# Side-chain replacements in a minibinder

The target was the Gamma-butyrobetaine hydroxylase-like N-terminal domain-containing protein from Hyphomicrobiales.

Target sequence: MTPLQLKLKPERRTLAITWEGGDISLLPASELRRRSRAAQAVRASLDGRETDFDDVMVTGIEPIGSYAVRLVFSDGHDRGIYPWQYLREIADSLA

Starting binder sequence: MTRTFYAIRLEPDENGELRPRLVIVRLEDTDEGIVFRFIDLEISDELYEALYRALGPNFYVDN

Predicted starting complex, target first:
Amino acid sequence: MTPLQLKLKPERRTLAITWEGGDISLLPASELRRRSRAAQAVRASLDGRETDFDDVMVTGIEPIGSYAVRLVFSDGHDRGIYPWQYLREIADSLA
Amino acid sequence: MTRTFYAIRLEPDENGELRPRLVIVRLEDTDEGIVFRFIDLEISDELYEALYRALGPNFYVDN
């Protein structure tokens, strides 16, 4: 399920993913940040508080081998690793 | 500006046989944003072994 393309739009608030078959998913940075597995683990450890990520931007993208990307966010969160299937799950949940 | 990242790996094919693959990730900084394009190719066993020995399973080449 490797995507064909990832595009971070110029405002850095939307990640556009083109999948095999040509489907395009638009993932807001706020939702990616909210759904970071690393952030969820830390939040559960602290108290599970939900925070407002509406002003968060993606400031970095790093491919992890052939199976995932690591996203860096403007609030300093840099531990979010997103396998392709997880990105697809996020996209489907927003549809 | 473009940058290219390479990953090599063994992946099972439709018959379950491990085949060497080269994944090419091309990063482009464009007017419409930062774009990553992915190309996944089968390569020969000989090329796989040579690349792994020389560069490891993940490597960059600046353009």

All structures, and all judgments of whether a replacement strengthened, weakened or preserved binding, came from computation rather than measurement.

## 1. N58Y

The replacement N58Y, in strand 4 of the binder, left predicted affinity about level with the starting design, which served as the reference. The asparagine had only grazed target G65. The longer tyrosine rested against that loop residue and formed a hydrogen bond to the backbone of target P63. These added contacts brought no evident benefit, and N58 was kept.

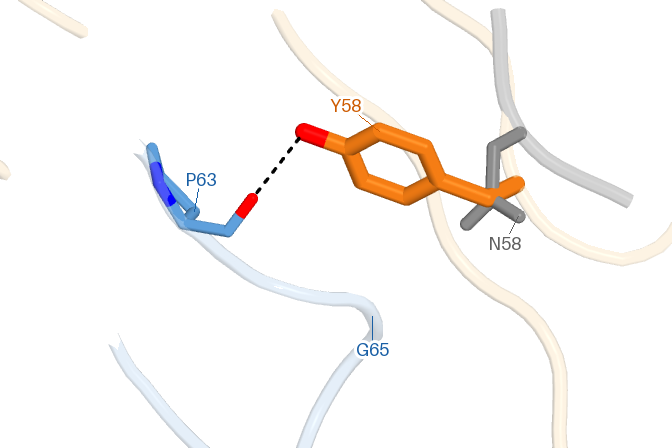
N58Y beside target P63 and G65, with the old side chain in gray, the new one in orange and target residues in blue. Only one of the repeated predictions is pictured each time, with dashes for its possible hydrogen bonds; a bond that most other predictions lack is treated as absent in the text.

## 2. F36I

With F36I, in binder strand 3, predicted affinity rose. Both residues made a backbone hydrogen bond with target L6 and packed against target L6, I61 and P63, so the differences lay elsewhere. Binder V25 now met target P63, binder I34 reached target I61, and binder R9 gained a hydrogen bond to target T2, while binder F38 lost contact with target Q5.

Isoleucine is smaller than phenylalanine, and its β-branched shape suits a strand, so it may have let its neighbors settle closer to the target. This variant became the reference.

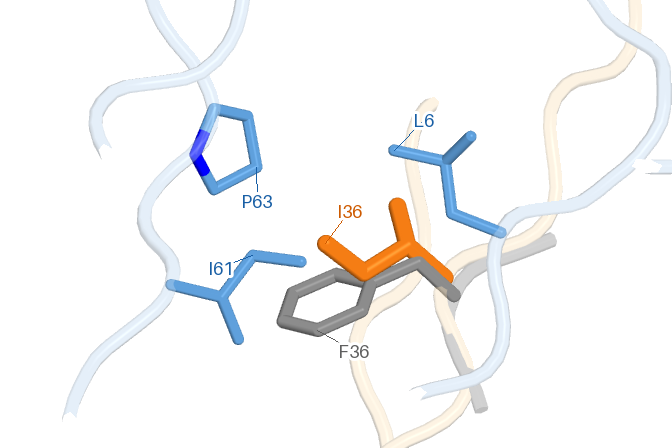
F36I with target L6, I61 and P63.

## 3. R37S

R37S, at the next position in strand 3, was predicted to be tolerated. Arginine had donated a hydrogen bond to target Q5, whereas the short serine only brushed target L4 and Q5. The bond was apparently worth little, as is common when water can satisfy both partners instead. The reference retained R37.

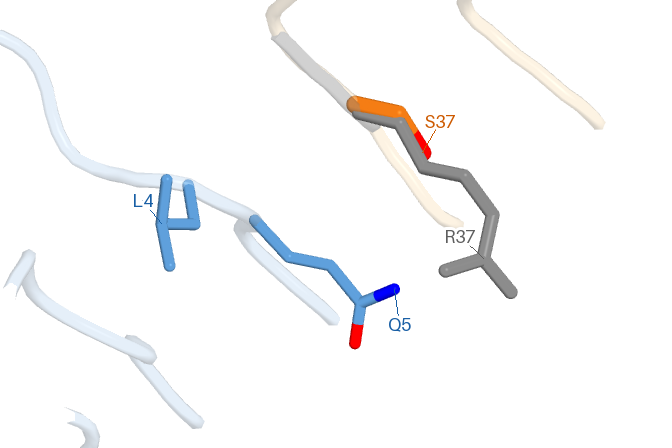
R37S with target L4 and Q5.

## 4. A7S

Predicted affinity held steady after A7S, in binder strand 1. Alanine lay at the fringe of contact with target S66, and so did serine. The added hydroxyl group found no hydrogen-bonding partner on the target, and the replacement was not carried forward.

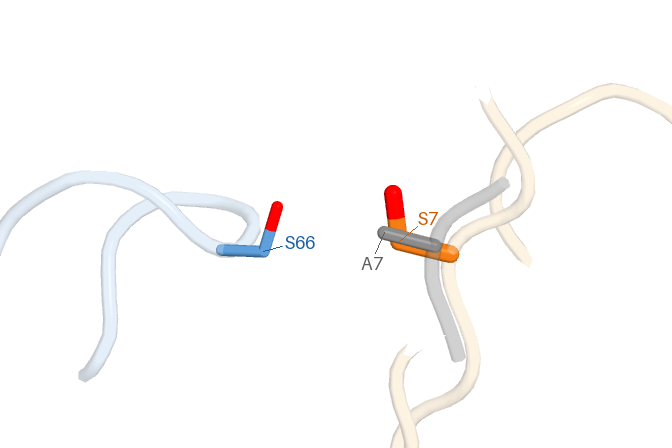
A7S near target S66.

## 5. N58D

N58D put a negative charge on binder strand 4 and made little difference to predicted affinity. The faint contact with target G65 disappeared, as did the hydrogen bond from binder R9 to target T2. Since tyrosine had added contacts and aspartate removed them with the same result, position 58 seemed to contribute little. The reference stood.

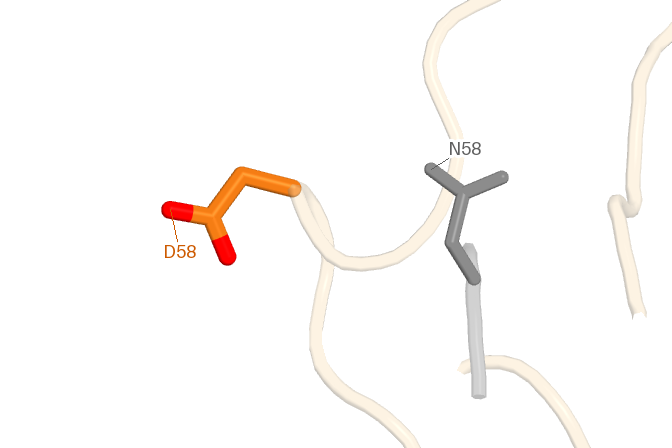
N58D with the old binder laid onto the new pose and no target residue near enough to draw.

## 6. V23L

The V23L variant, altered in strand 2, was predicted to bind about as well as the reference. Leucine kept valine's contact with target S66 and extended to target T2. Binder A7 and F38 gained packing against target S66 and Q5, respectively, but binder R9 lost its bond to target T2 and binder I36 parted from target P63. Gains and losses may have cancelled, and V23 stayed.

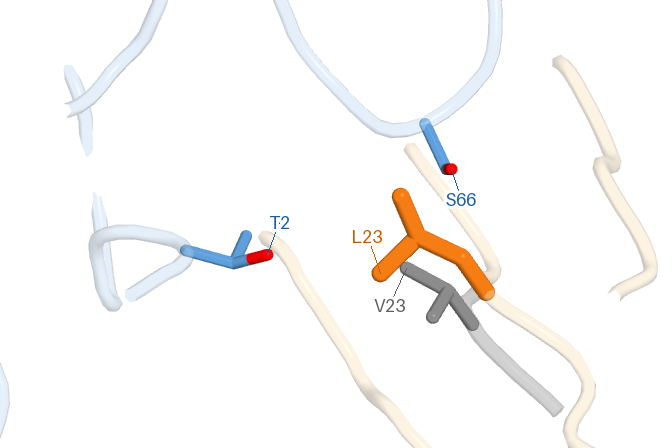
V23L with target T2 and S66.

## 7. I34R

I34R, in binder strand 3, was predicted to be damaging. Isoleucine had lain against target L8 and I61, both hydrophobic strand residues. Arginine preserved the backbone hydrogen bond with L8 and the contact with I61, but no longer packed against L8. A flexible, charged side chain was probably a poor cover for this nonpolar patch, even with the backbone pairing intact. I34 was retained.

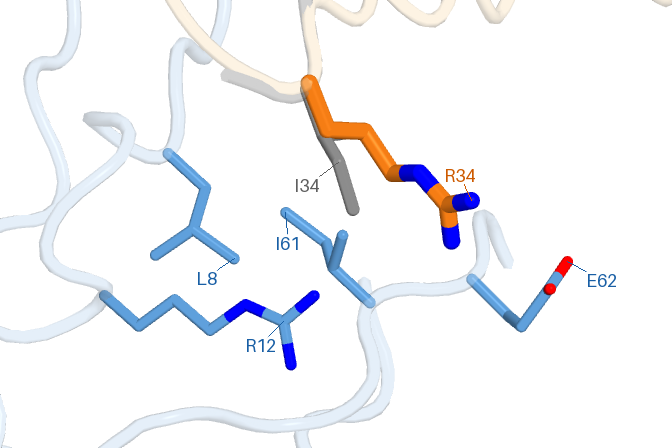
I34R among target L8, R12, I61 and E62.

## 8. V23N

Making binder position 23 polar with V23N left predicted affinity essentially unchanged. Asparagine still packed against target S66 and added a hydrogen bond to it. Meanwhile, binder R9 lost its bond to target T2 and binder F38 lost its packing against target L4, which may have offset the gain. The variant was set aside.

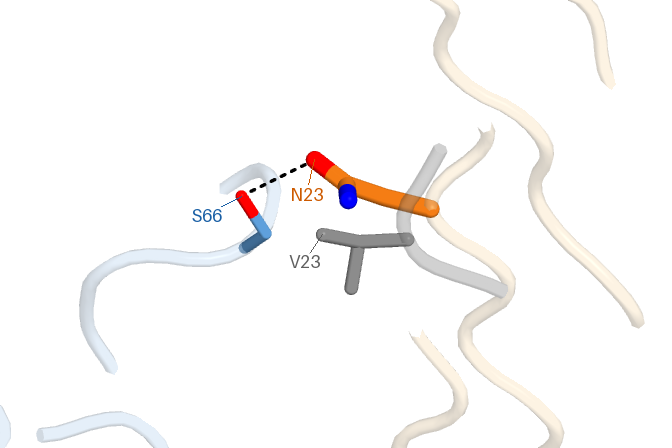
V23N beside target S66.

## 9. E32D

E32D shortened an acidic side chain in a binder loop and was predicted to be tolerated. In the reference, glutamate only skimmed target K7, L8 and P10, whereas aspartate formed a salt bridge with K7. Ion pairs made from loops often yield little, because the attraction is paid for in lost hydration and mobility, and that may have applied here. E32 remained.

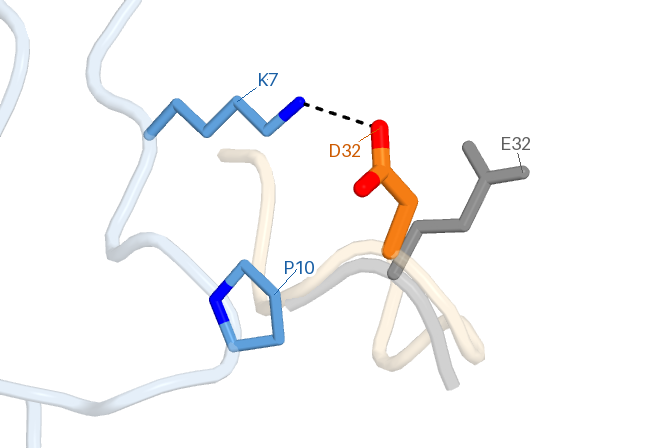
E32D with target K7 and P10.

## 10. V25L

Predicted affinity barely moved with V25L, in binder strand 2. Valine had touched target P63, and leucine reached target S66 as well. Binder F38 regained contact with target Q5, but binder I36 lost its contact with P63. The extra bulk seemed to redistribute the packing without improving it, and the reference was unchanged.

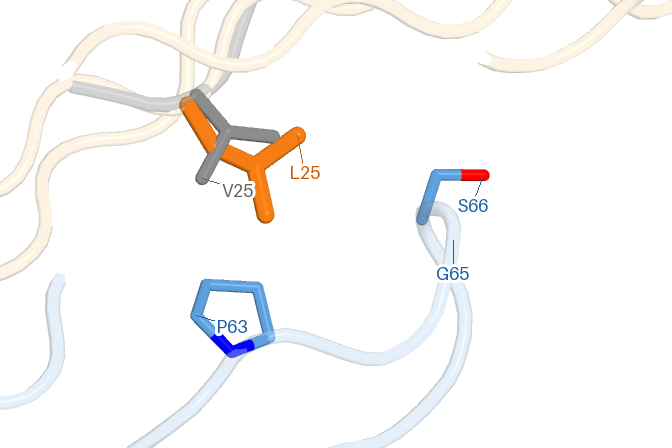
V25L with target P63, G65 and S66.

## 11. V25A

V25A, at the same position, was predicted to be advantageous. Alanine still contacted target P63 despite its size, and new interactions appeared elsewhere: binder F5 packed against target E62, binder A7 packed against target S66, and binder D40 formed a hydrogen bond to target T2.

A plausible reading is that valine and leucine both held the binder's sheet slightly away from the target, while a lone methyl group allowed a closer fit. The variant, carrying F36I and V25A, became the reference.

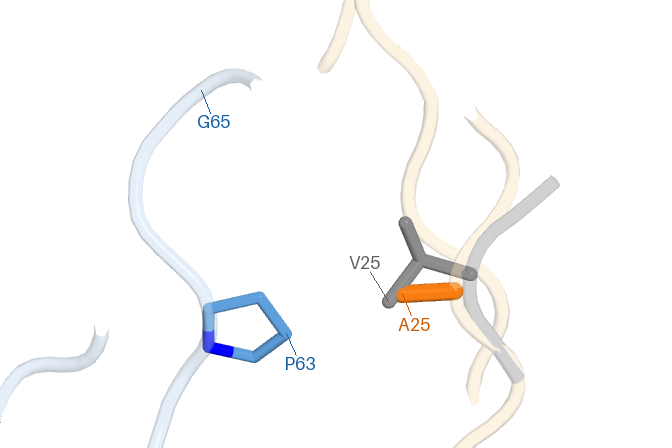
V25A with target P63 and G65.

## 12. L18P

L18P, in binder strand 2, had no appreciable effect on predicted affinity. Neither leucine nor proline made lasting contact with the target, which probably explained the indifference. Proline lacks a backbone NH and often disturbs strands, so this result said little about its effect on folding stability. L18 was kept.

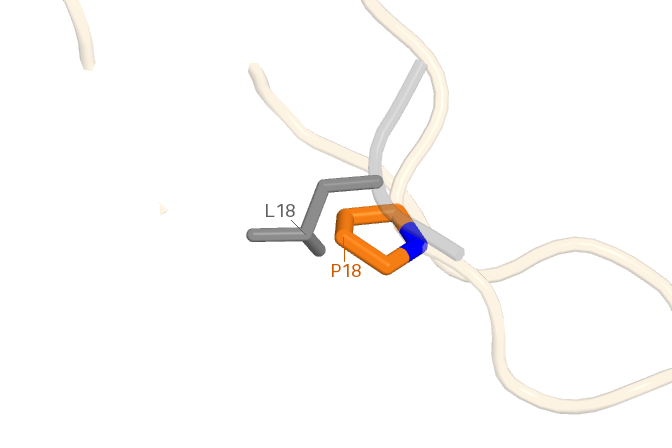
L18P, with no target residue close enough to be shown.

## 13. V23I

The conservative replacement V23I was predicted to be tolerated. Isoleucine sat against target S66 just as valine had, and its extra carbon reached nothing new. The hydrogen bond between binder D40 and target T2 was lost at no apparent cost. The reference kept valine.

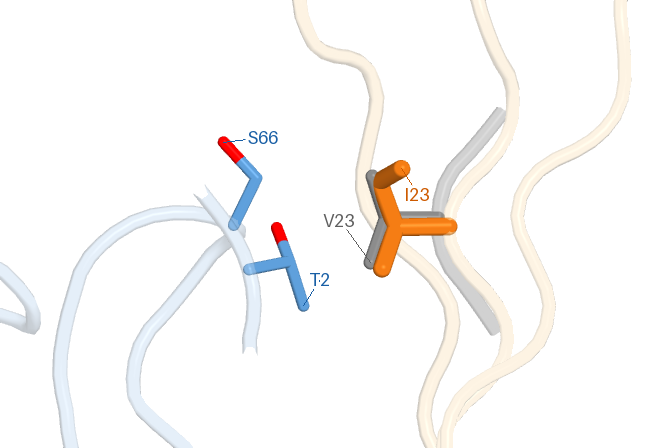
V23I with target T2 and S66.

## 14. F5Y

F5Y added a hydroxyl group to an aromatic ring in binder strand 1, and predicted affinity rose. Both rings lay against target E62 and P63, and tyrosine made no new hydrogen bond to the target. Binder D62 even lost its hydrogen bonds to the side chain and backbone of target S66. The contacts therefore did not explain the improvement. F5Y joined F36I and V25A in the reference.

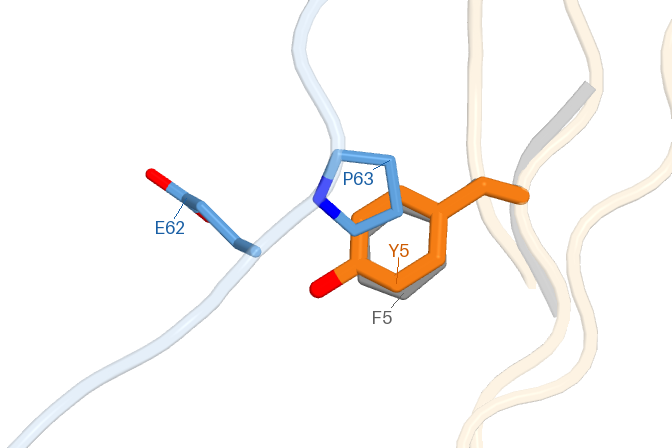
F5Y with target E62 and P63.

## 15. F38R

After F38R, in binder strand 3, predicted affinity fell steeply. Phenylalanine had nestled among target T2, P3, L4, L6 and the helix residue W84, while its backbone bonded to that of L4. The arginine variant could not be placed reliably on the target, so its contacts could not be interpreted. Most likely this largely nonpolar site could not accommodate a charge in place of the ring. F38 stayed.

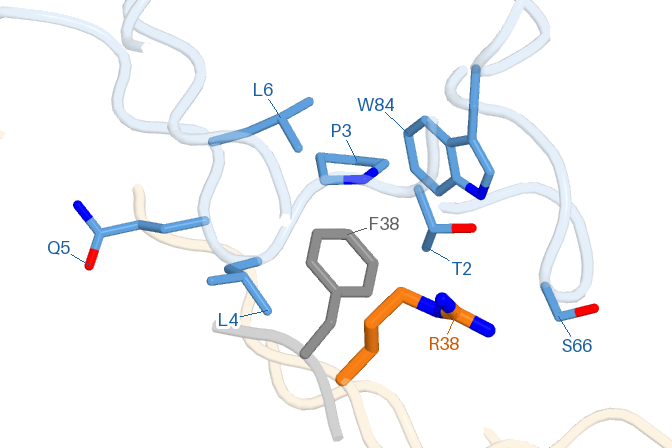
F38R with target T2, P3, L4, Q5, L6, S66 and W84.

## 16. F38H

F38H put a different aromatic ring at the same position and was predicted to be severely damaging. Histidine kept the backbone bond with target L4, still touched target T2 and W84, and added a hydrogen bond to the backbone of target P3. However, packing against P3, L4 and L6 was gone.

Taken with the arginine result, this suggested that the site needed hydrophobic bulk, for which a smaller, polar ring was no substitute. The reference again retained F38.

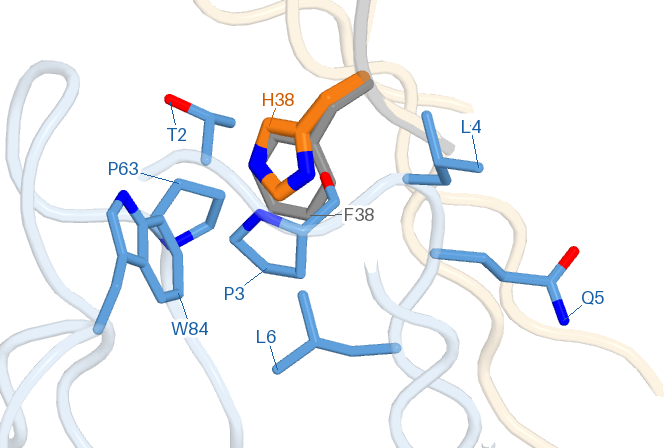
F38H with target T2, P3, L4, Q5, L6, P63 and W84.

## 17. D40L

With D40L, farther along binder strand 3, predicted affinity fell. Leucine exchanged aspartate's hydrogen bond to target T2 for packing against the same residue. The lost bond alone was an unlikely cause, since it had also vanished in the tolerated V23I variant. A polar or charged side chain may simply have suited this spot better, though the contacts did not settle the matter. D40 was kept.

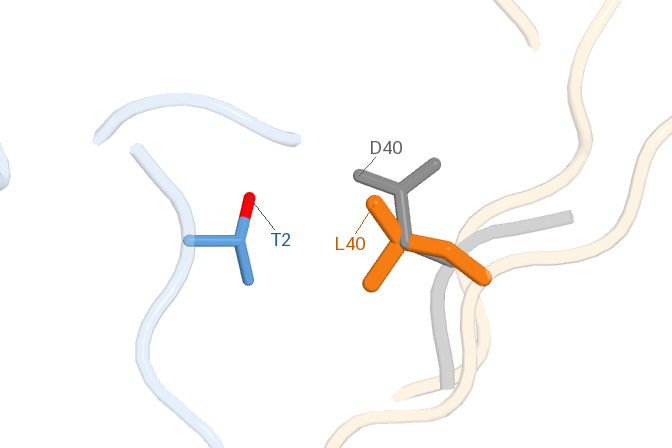
D40L beside target T2.

## 18. V23T

V23T, in binder strand 2, was predicted to be advantageous. Threonine maintained valine's packing against target S66 and added a hydrogen bond to it. Binder R9 also bonded to S66, and binder F38 reached target P63. In exchange, binder A7 and I36 lost their packing against S66 and P63, respectively, and binder D40 lost its bond to target T2.

Asparagine had also bonded to S66 without benefit, and the larger leucine and isoleucine had been neutral. Threonine perhaps differed because it supplied a hydrogen bond while keeping valine's compact, β-branched shape. This variant became the reference.

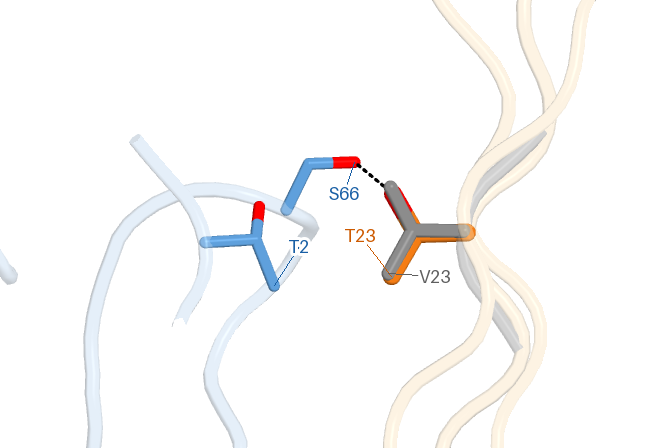
V23T with target T2 and S66.

## The final design

The best design overall combined F5Y, V23T, V25A and F36I. Its predicted affinity was far above that of the starting binder, and its interface was modelled with confidence.

Final binder sequence: MTRTYYAIRLEPDENGELRPRLTIARLEDTDEGIVIRFIDLEISDELYEALYRALGPNFYVDN

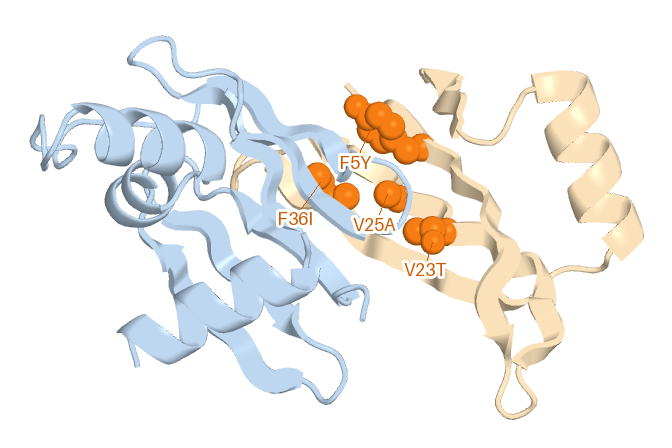
The whole final complex, with the target in pale blue, the binder in pale orange and the side chains that differ from the start as orange spheres.

## What this target wants from a binder

The predictions favored a binder strand paired with the target's L4 to L8 strand, through backbone hydrogen bonds from binder positions 34, 36 and 38 to target L8, L6 and L4. Hydrophobic side chains suited all of these positions: isoleucine at 34 against target L8 and I61, isoleucine at 36 against target L6 and I61, and above all phenylalanine at 38, among the target's N-terminal residues and W84.

Facing target E62 to S66, the predictions preferred tyrosine at binder position 5 and a small alanine at 25, both against target P63. At binder position 23 they favored threonine, hydrogen bonded to target S66 alongside binder R9.

The replacements to avoid were arginine or histidine at binder position 38 and, less severely, arginine at 34 and leucine in place of aspartate at 40. Those tried at binder positions 7, 18, 32, 37 and 58 mattered little. An extra hydrogen bond or salt bridge did not reliably raise predicted affinity, which appeared to depend more on keeping the nonpolar patches covered and matching each side chain's size to the space available.